Mutating a nanobody against UPF0235 protein A2Z35_02180

The target is UPF0235 protein A2Z35_02180 from Actinobacteria bacterium RBG_19FT_COMBO_36_27.

Target sequence: MKTENVKLIITPNSAVSGVYGTYKDRIKIKLNSIPEKGRANKELIKFISNKTGVPRKNIKIIAGEKSIYKEISINHDKDLDLTSKLLSD

Starting nanobody, numbered sequentially along the chain: QVQLQESGGGLVQAGGSLRLSCAASGSDFSGYAMGWYRQAPGKEREFVAGINSIRSTTYADSVKGRFTISRDNDTVYLQMNSLKPEDTAVYYCAAGKGFSVYLRSAVDYWGQGTQVTVSS

Structure prediction before any mutation:
């Protein structure tokens, strides 16, 4: 098991959730959710879980809970970093 | 002629700290992930920590919270705190293309290794 830490920049209230490259060492994610803090964070965890195949319980926001500049931790045992999986569509 | 050169290994008491460095030269490493593996006698080489080209970090759970990986251009560092006897191993710097240093078979370059010995 390993813990992967990923820095994100989040845009809520988008038509389609997705990964849109990087900005200043952050993965850019647009979310199809209202900008209400609890909903956007739940949608983010759901999006990461679906994209990576990691259970939601293993994904935690560790910084920037109330900010568009977030850091998450992902606990997993896969043989490659999930950063590359998030960036490859 | 690519070279990964480790330094900072040595003998330390349990609970102590060491800082490893790895200087990479001989190629452009801007698109590479870099990291650390370790190998204790009679064991397979195992992943310790990695940092990719966008500075996302990954830690084996056995070292999480005690070790910190960081990167400055083509030099990677491993700050090792709260060292335990089970951390005793040869530590190897690793570099892999793209975001892939976390699969041992995908590592493109290895360092020569530096011994870390933690006495009780």
């Amino acid at each position: 098991m390993k813990t992967e830490n990923v820095k994100l920049i989040i845009t809520p209230n988008s038509a389609v959730s997705g990964v849109y490259g990087t900005y200043k060492d952050r993965i850019k994610i647009k979310l199809n959710s209202i900008p209400e803090k609890g909903r956007a964070n739940k949608e983010l965890i759901k999006f990461i879980s679906n994209k990576t195949g990691v259970p939601r319980k293993n994904i935690k926001i560790i910084a920037g809970e109330k900010s568009i500049y977030k850091e998450i931790s992902i606990n997993h045992d896969k043989d490659l970093d999930l950063t590359s999986k998030l960036l490859s569509d | 002629q690519v070279q990964l050169q480790e330094s900072g290994g040595g003998l330390v008491q349990a609970g102590g700290s060491l800082r490893l460095s790895c200087a990479a030269s001989g190629s452009d490493f801007s698109g590479y992930a870099m990291g650390w593996y370790r190998q204790a006698p009679g064991k397979e080489r195992e992943f310790v920590a990695g940092i990719n080209s966008i500075r996302s970090t990954t830690y084996a759970d056995s070292v999480k919270g005690r070790f910190t990986i960081s990167r400055d251009n083509d030099t990677v560092y491993l700050q090792m705190n709260s060292l335990k006897p089970e951390d005793t191993a040869v530590y190897y710097c690793a570099a892999g293309k793209g975001f892939s240093v976390y699969l041992r078979s995908a590592v493109d370059y290895w360092g020569q290794g530096t011994q870390v010995t933690v006495s009780s």

Every structure and change in binding here is computed, not measured.

How would you categorize the nanobody mutation S56H: affinity-enhancing, affinity-reducing or affinity-neutral?

Prediction: Strongly affinity-reducing. In the parent, the best design so far, S56 of CDR2 only grazes target N5, V6, K7 and T83. The variant cannot be placed reliably, perhaps because a ring crowds this spot.

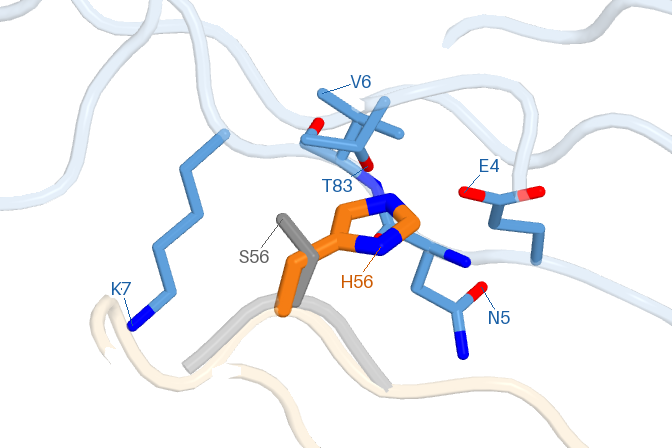
S56H overlaid on the parent's pose near target N5, V6, K7 and T83, with the old side chain gray, the new one orange and target residues blue. Only one of the repeated predictions is pictured each time, with dashes for its possible hydrogen bonds; only those that persist from model to model count as bonds in the text.

How does the I54N, T57I variant fare against the target compared with the parent?

Prediction: It fares far worse, with no dependable binding arrangement. In the parent's CDR2, I54 rests against target D25 and T83, while T57 hydrogen-bonds to target N5, including backbone to backbone. Losing either the nonpolar side chain at 54 or the hydroxyl at 57 could be responsible.

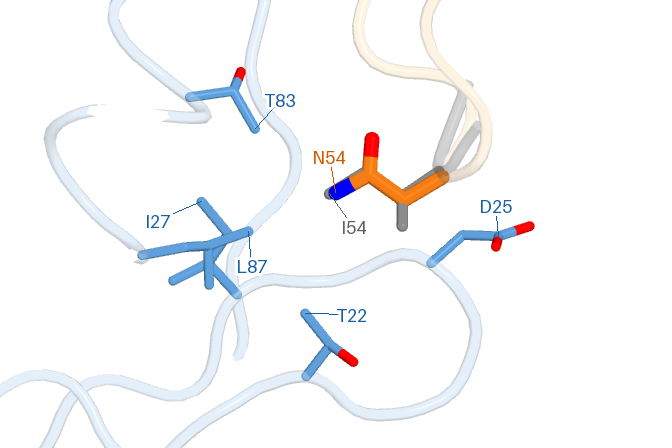
I54N overlaid on the parent's pose near target T22, D25, I27 and T83.

Does the CDR3 variant F99H, Y102H, L103R gain or lose affinity?

Prediction: It gains affinity and becomes the parent. Y102 lay against target L80 and D81; H102 meets target K2 and D81 and hydrogen-bonds to the L80 backbone. R103, like the leucine, touches target D79, now offering an opposite charge. H99 keeps only S84 of the target helix residues T83, S84 and L87 that F99 covered. The new hydrogen bond may help, but no mutation is isolated.

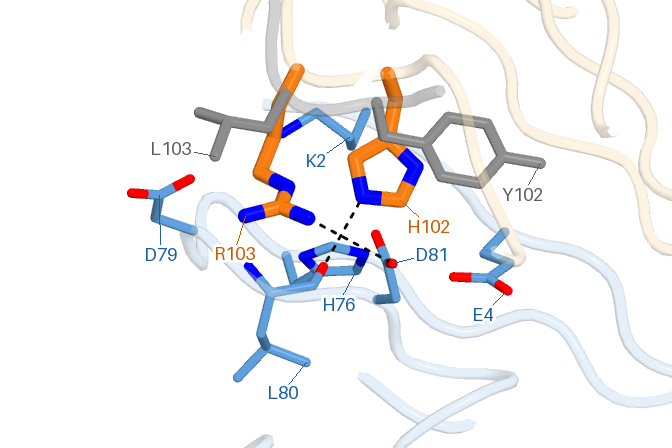
Y102H and L103R beside target K2, D79, L80 and D81.

Is T57R, T58Y, R103Y expected to strengthen or weaken binding?

Prediction: It weakens binding sharply, and the model finds no convincing complex. The parent's T57 bonds to target N5, T58 sits against target K2 and E4, and R103 meets target D79. Larger side chains may disrupt the pairing of CDR2 with the target strand, though the change at 103 could also matter.

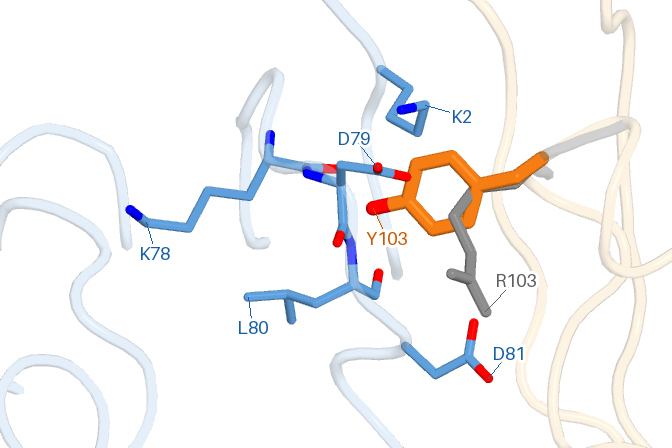
R103Y overlaid on the parent's pose near target D79, L80 and D81.

Does S53W make the nanobody stick better?

Prediction: Yes, it improves binding and is carried forward. S53 in CDR2 hardly reaches target D25, whereas W53 leans on L87 of the target helix. Nearby, binder I54 trades target I27 for T22, and binder S56 settles against target V6. Covering a leucine with a broad hydrophobic ring plausibly explains the gain.

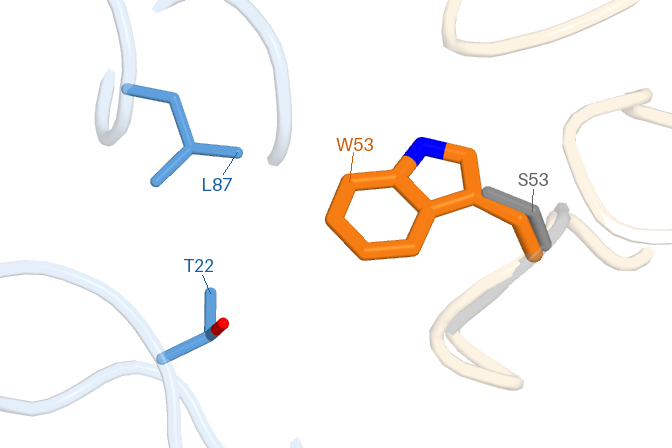
S53W with target T22 and L87.

Is R55P with S100A affinity-enhancing, affinity-reducing or affinity-neutral?

Prediction: Affinity-reducing. P55 in CDR2 still touches target D25 but cannot keep arginine's salt bridge, while A100 in CDR3 contacts target D81 as serine did. Binder W53 loses target L87, and binder I54 loses target T22 and D25. Proline may reshape the loop, outweighing a new hydrogen bond from binder H99 to target S84, but it is not tested alone.

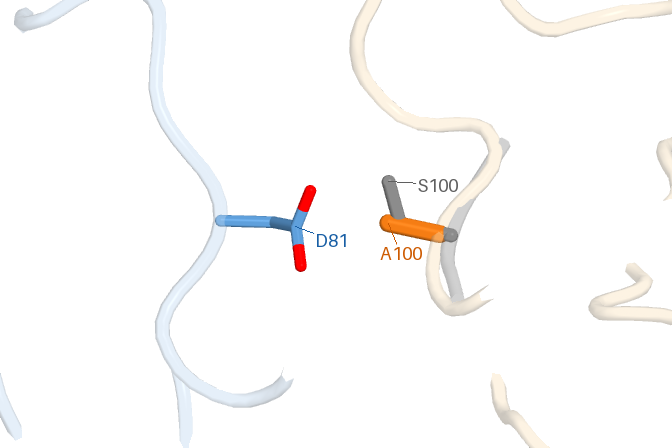
S100A beside target D81.

How does N52T, R103Q compare with the parent?

Prediction: It fares much worse, and its placement is uncertain. The parent's N52 in CDR2 hydrogen-bonds to target T83, and its R103 now forms a salt bridge with target D79. The shorter threonine may miss the first link, and neutral glutamine cannot supply the second.

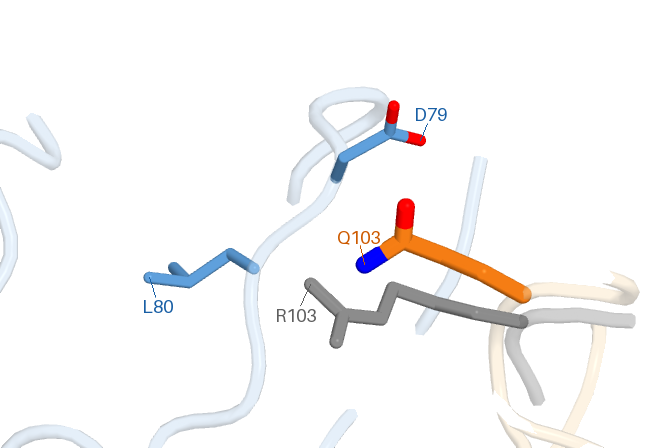
R103Q near target D79 and L80.

Does restoring the original aromatics with H99F, H102Y gain or lose affinity?

Prediction: It loses affinity. F99 adds target L87 to the T83 and S84 contacts of H99. Y102, however, keeps only target K2, giving up histidine's contact with D81 and its bond to the L80 backbone. Those losses seem to outweigh the extra helix coverage.

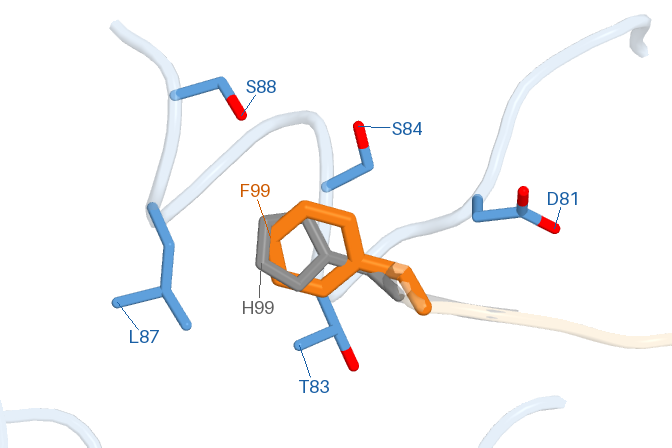
H99F beside target T83, S84 and L87.

Should H99G, R103W strengthen or weaken binding?

Prediction: It strengthens binding, and both mutations are kept. G99 gives up target T83 and S84 and just brushes D81. W103 replaces the salt bridge to target D79 with broad contact across D79, L80 and D81. Binder H102 also gains a backbone hydrogen bond with target K2 and rests against L80. Glycine's flexibility, tryptophan's surface or both may seat CDR3 more snugly.

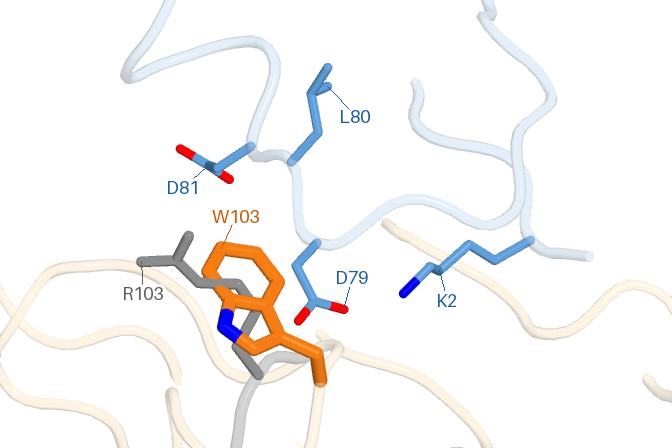
R103W with target K2, D79, L80 and D81.

Does T57S, T58A, S100F help the nanobody hold the target?

Prediction: No, binding is far worse, with no trustworthy pose. The parent's threonines line the target strand at K2, E4 and N5, and its S100 now hydrogen-bonds to target D81. Trimming the threonines may loosen the strand contact, while phenylalanine removes a hydroxyl and adds bulk beside an acid.

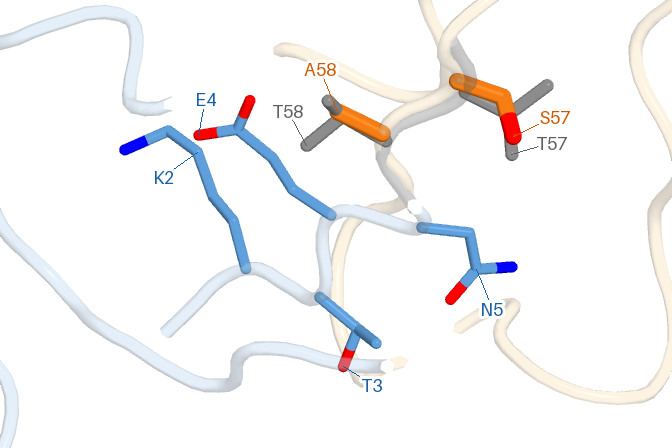
T57S and T58A along target K2, T3, E4 and N5.

Which category fits I54R: affinity-enhancing, affinity-reducing or affinity-neutral?

Prediction: Strongly affinity-reducing. The parent's I54 nestles against target T22, D25 and R26, and the variant has no reliable placement. Although D25 is acidic, a long cation may fit poorly here or be repelled by R26.

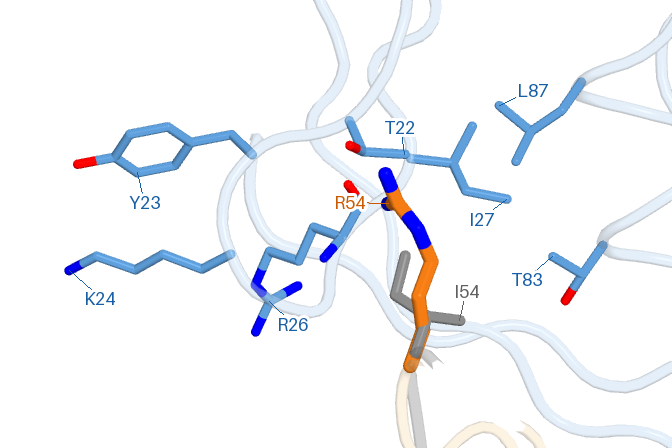
I54R overlaid on the parent's pose near target T22, K24, R26 and I27.

How does the Y59I, H102A variant fare against the parent?

Prediction: It fares worse. I59 in CDR2 preserves tyrosine's backbone pairing with target T3. A102 holds on to target K2 but loses histidine's contacts with E4, L80 and D81, including the bond to the L80 backbone. Hydrogen bonds from binder T57 to target N5 and binder S100 to target D81 also go. The missing histidine ring is the likelier cause, though it is not isolated.

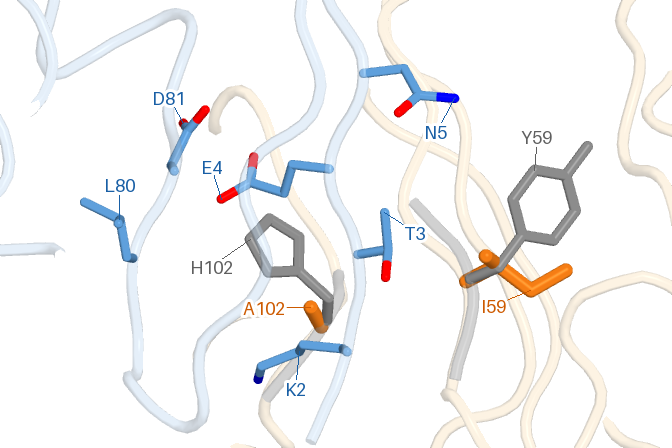
H102A and Y59I near target K2, T3, E4, L80 and D81.

Is affinity gained or lost with T57I, S100K, W103Y?

Prediction: Much affinity is lost, and no credible complex emerges. Isoleucine lacks the hydroxyl T57 offers target N5, lysine replaces the short S100 that bonds to target D81, and tyrosine is smaller than the W103 spanning target D79 to D81. Any of these could hurt, despite lysine's complementary charge.

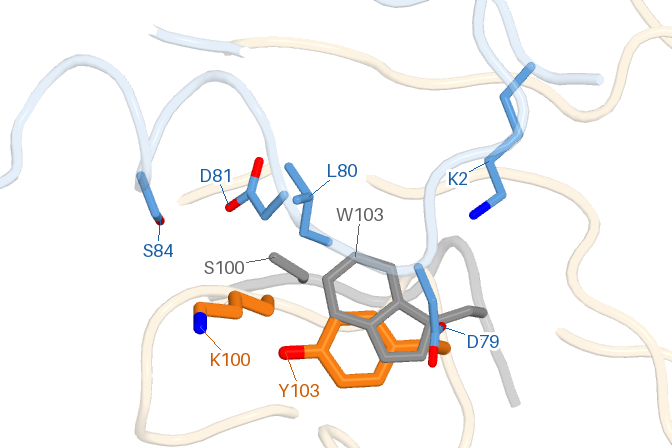
W103Y and S100K near target D79, L80 and D81.

Is T58I, G99L predicted to strengthen or weaken binding?

Prediction: It weakens binding greatly, leaving the pose unresolved. The parent's T58 lies against the charged target residues K2 and E4, which may suit isoleucine poorly. G99 scarcely contacts target D81, but leucine could restrict how CDR3 bends.

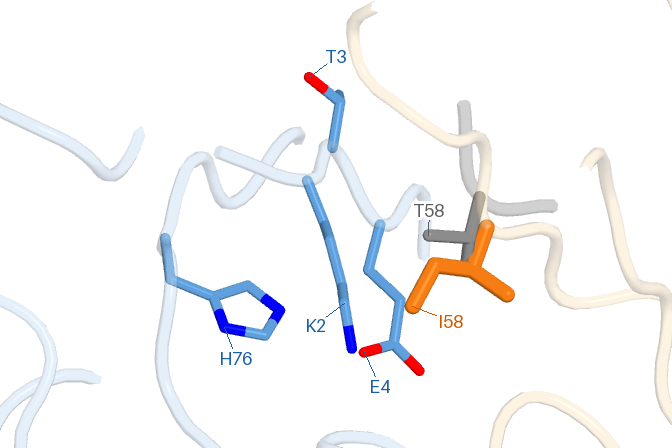
T58I beside target K2, T3 and E4.

Would S56N, W103H make the nanobody stick better?

Prediction: No, it makes binding far worse. N56 retains serine's contact with target V6 and hydrogen bond to target T83. H103 reaches only target D79, losing tryptophan's hold on L80 and D81. Binder S100 loses its bond to D81, and binder I54 shifts from target T22 and D25 to T83. Either the smaller ring or a displaced CDR2 could be to blame.

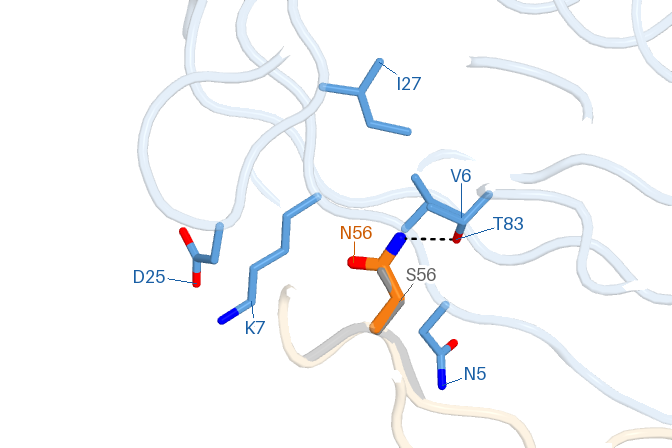
S56N near target N5, V6 and T83.

Would you class S56D, G99S as affinity-enhancing, affinity-reducing or affinity-neutral?

Prediction: Strongly affinity-reducing, with no well-defined complex. Aspartate puts a charge where S56 meets target V6 and T83, and serine adds a side chain where G99 skims target D81. Burying the charge or stiffening CDR3 might be costly.

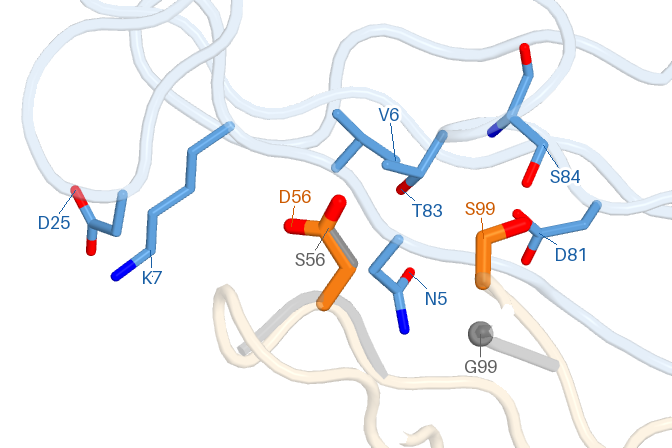
S56D and G99S overlaid on the parent's pose near target V6, D81 and T83.

Briefly, how does N52H fare?

Prediction: It fares worse. H52 touches target T83 without asparagine's hydrogen bond, and binder I54 moves from target T22 and D25 to I27 and T83. The amide probably helps hold CDR2 in position.

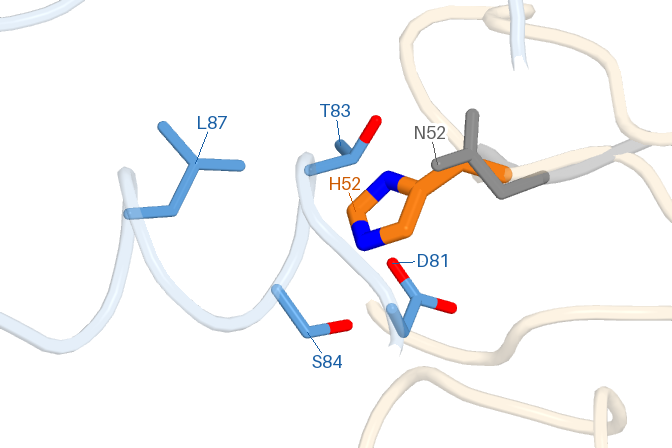
N52H near target D81, T83 and S84.

Does the S56V, G99S variant gain or lose affinity?

Prediction: It loses a great deal and cannot be positioned with confidence. Valine might suit target V6, but it lacks the hydroxyl with which S56 bonds to target T83. Serine again replaces G99 near target D81, so the two effects cannot be separated.

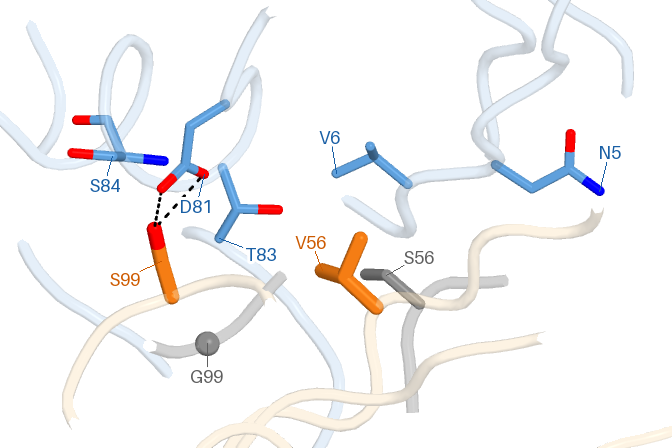
S56V and G99S near target V6, D81 and T83.

The best design overall comes from the H99G, R103W step. It differs from the start by S53W, F99G, Y102H and L103W, and is predicted to bind far better, with a confidently modeled interface.

Final sequence: QVQLQESGGGLVQAGGSLRLSCAASGSDFSGYAMGWYRQAPGKEREFVAGINWIRSTTYADSVKGRFTISRDNDTVYLQMNSLKPEDTAVYYCAAGKGGSVHWRSAVDYWGQGTQVTVSS

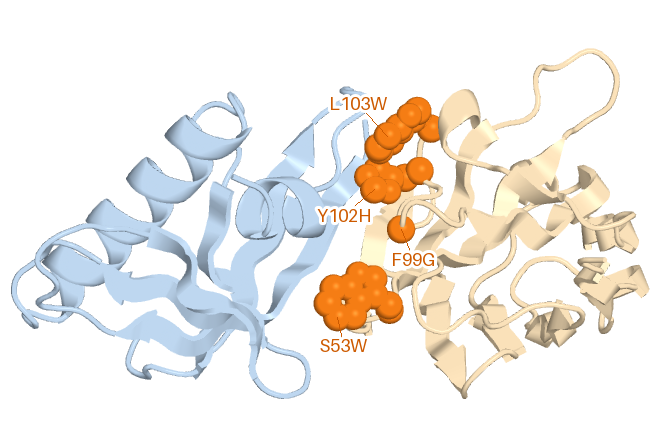
The final complex, with the target pale blue, the nanobody pale orange and the side chains that differ from the start as orange spheres.

The predictions favor a binder that pairs with the target's N-terminal strand. Binder T57 and Y59 bond backbone to backbone with target N5 and T3, and T58 lies against target K2 and E4. Framework residues D61 and K64 add hydrogen bonds to target T3, and D61 also bonds to target M1 and N75. Every variant replacing either threonine does far worse, though always alongside other mutations.

Elsewhere in CDR2, they favor small hydrogen-bonding side chains, N52 and S56, at target T83, a large aromatic W53 on target L87, and nonpolar I54 against target T22, D25 and R26. In CDR3, they favor flexible G99, small polar S100 at target D81, H102 bridging target K2 and L80, and broad W103 over target D79 to D81, although CDR3 support comes entirely from combined mutations.

The clearest things to avoid are histidine at binder positions 52 or 56 and arginine at 54, each predicted to weaken binding on its own. Combined mutations also argue, less firmly, against proline at 55 and against shrinking the rings at 102 or 103.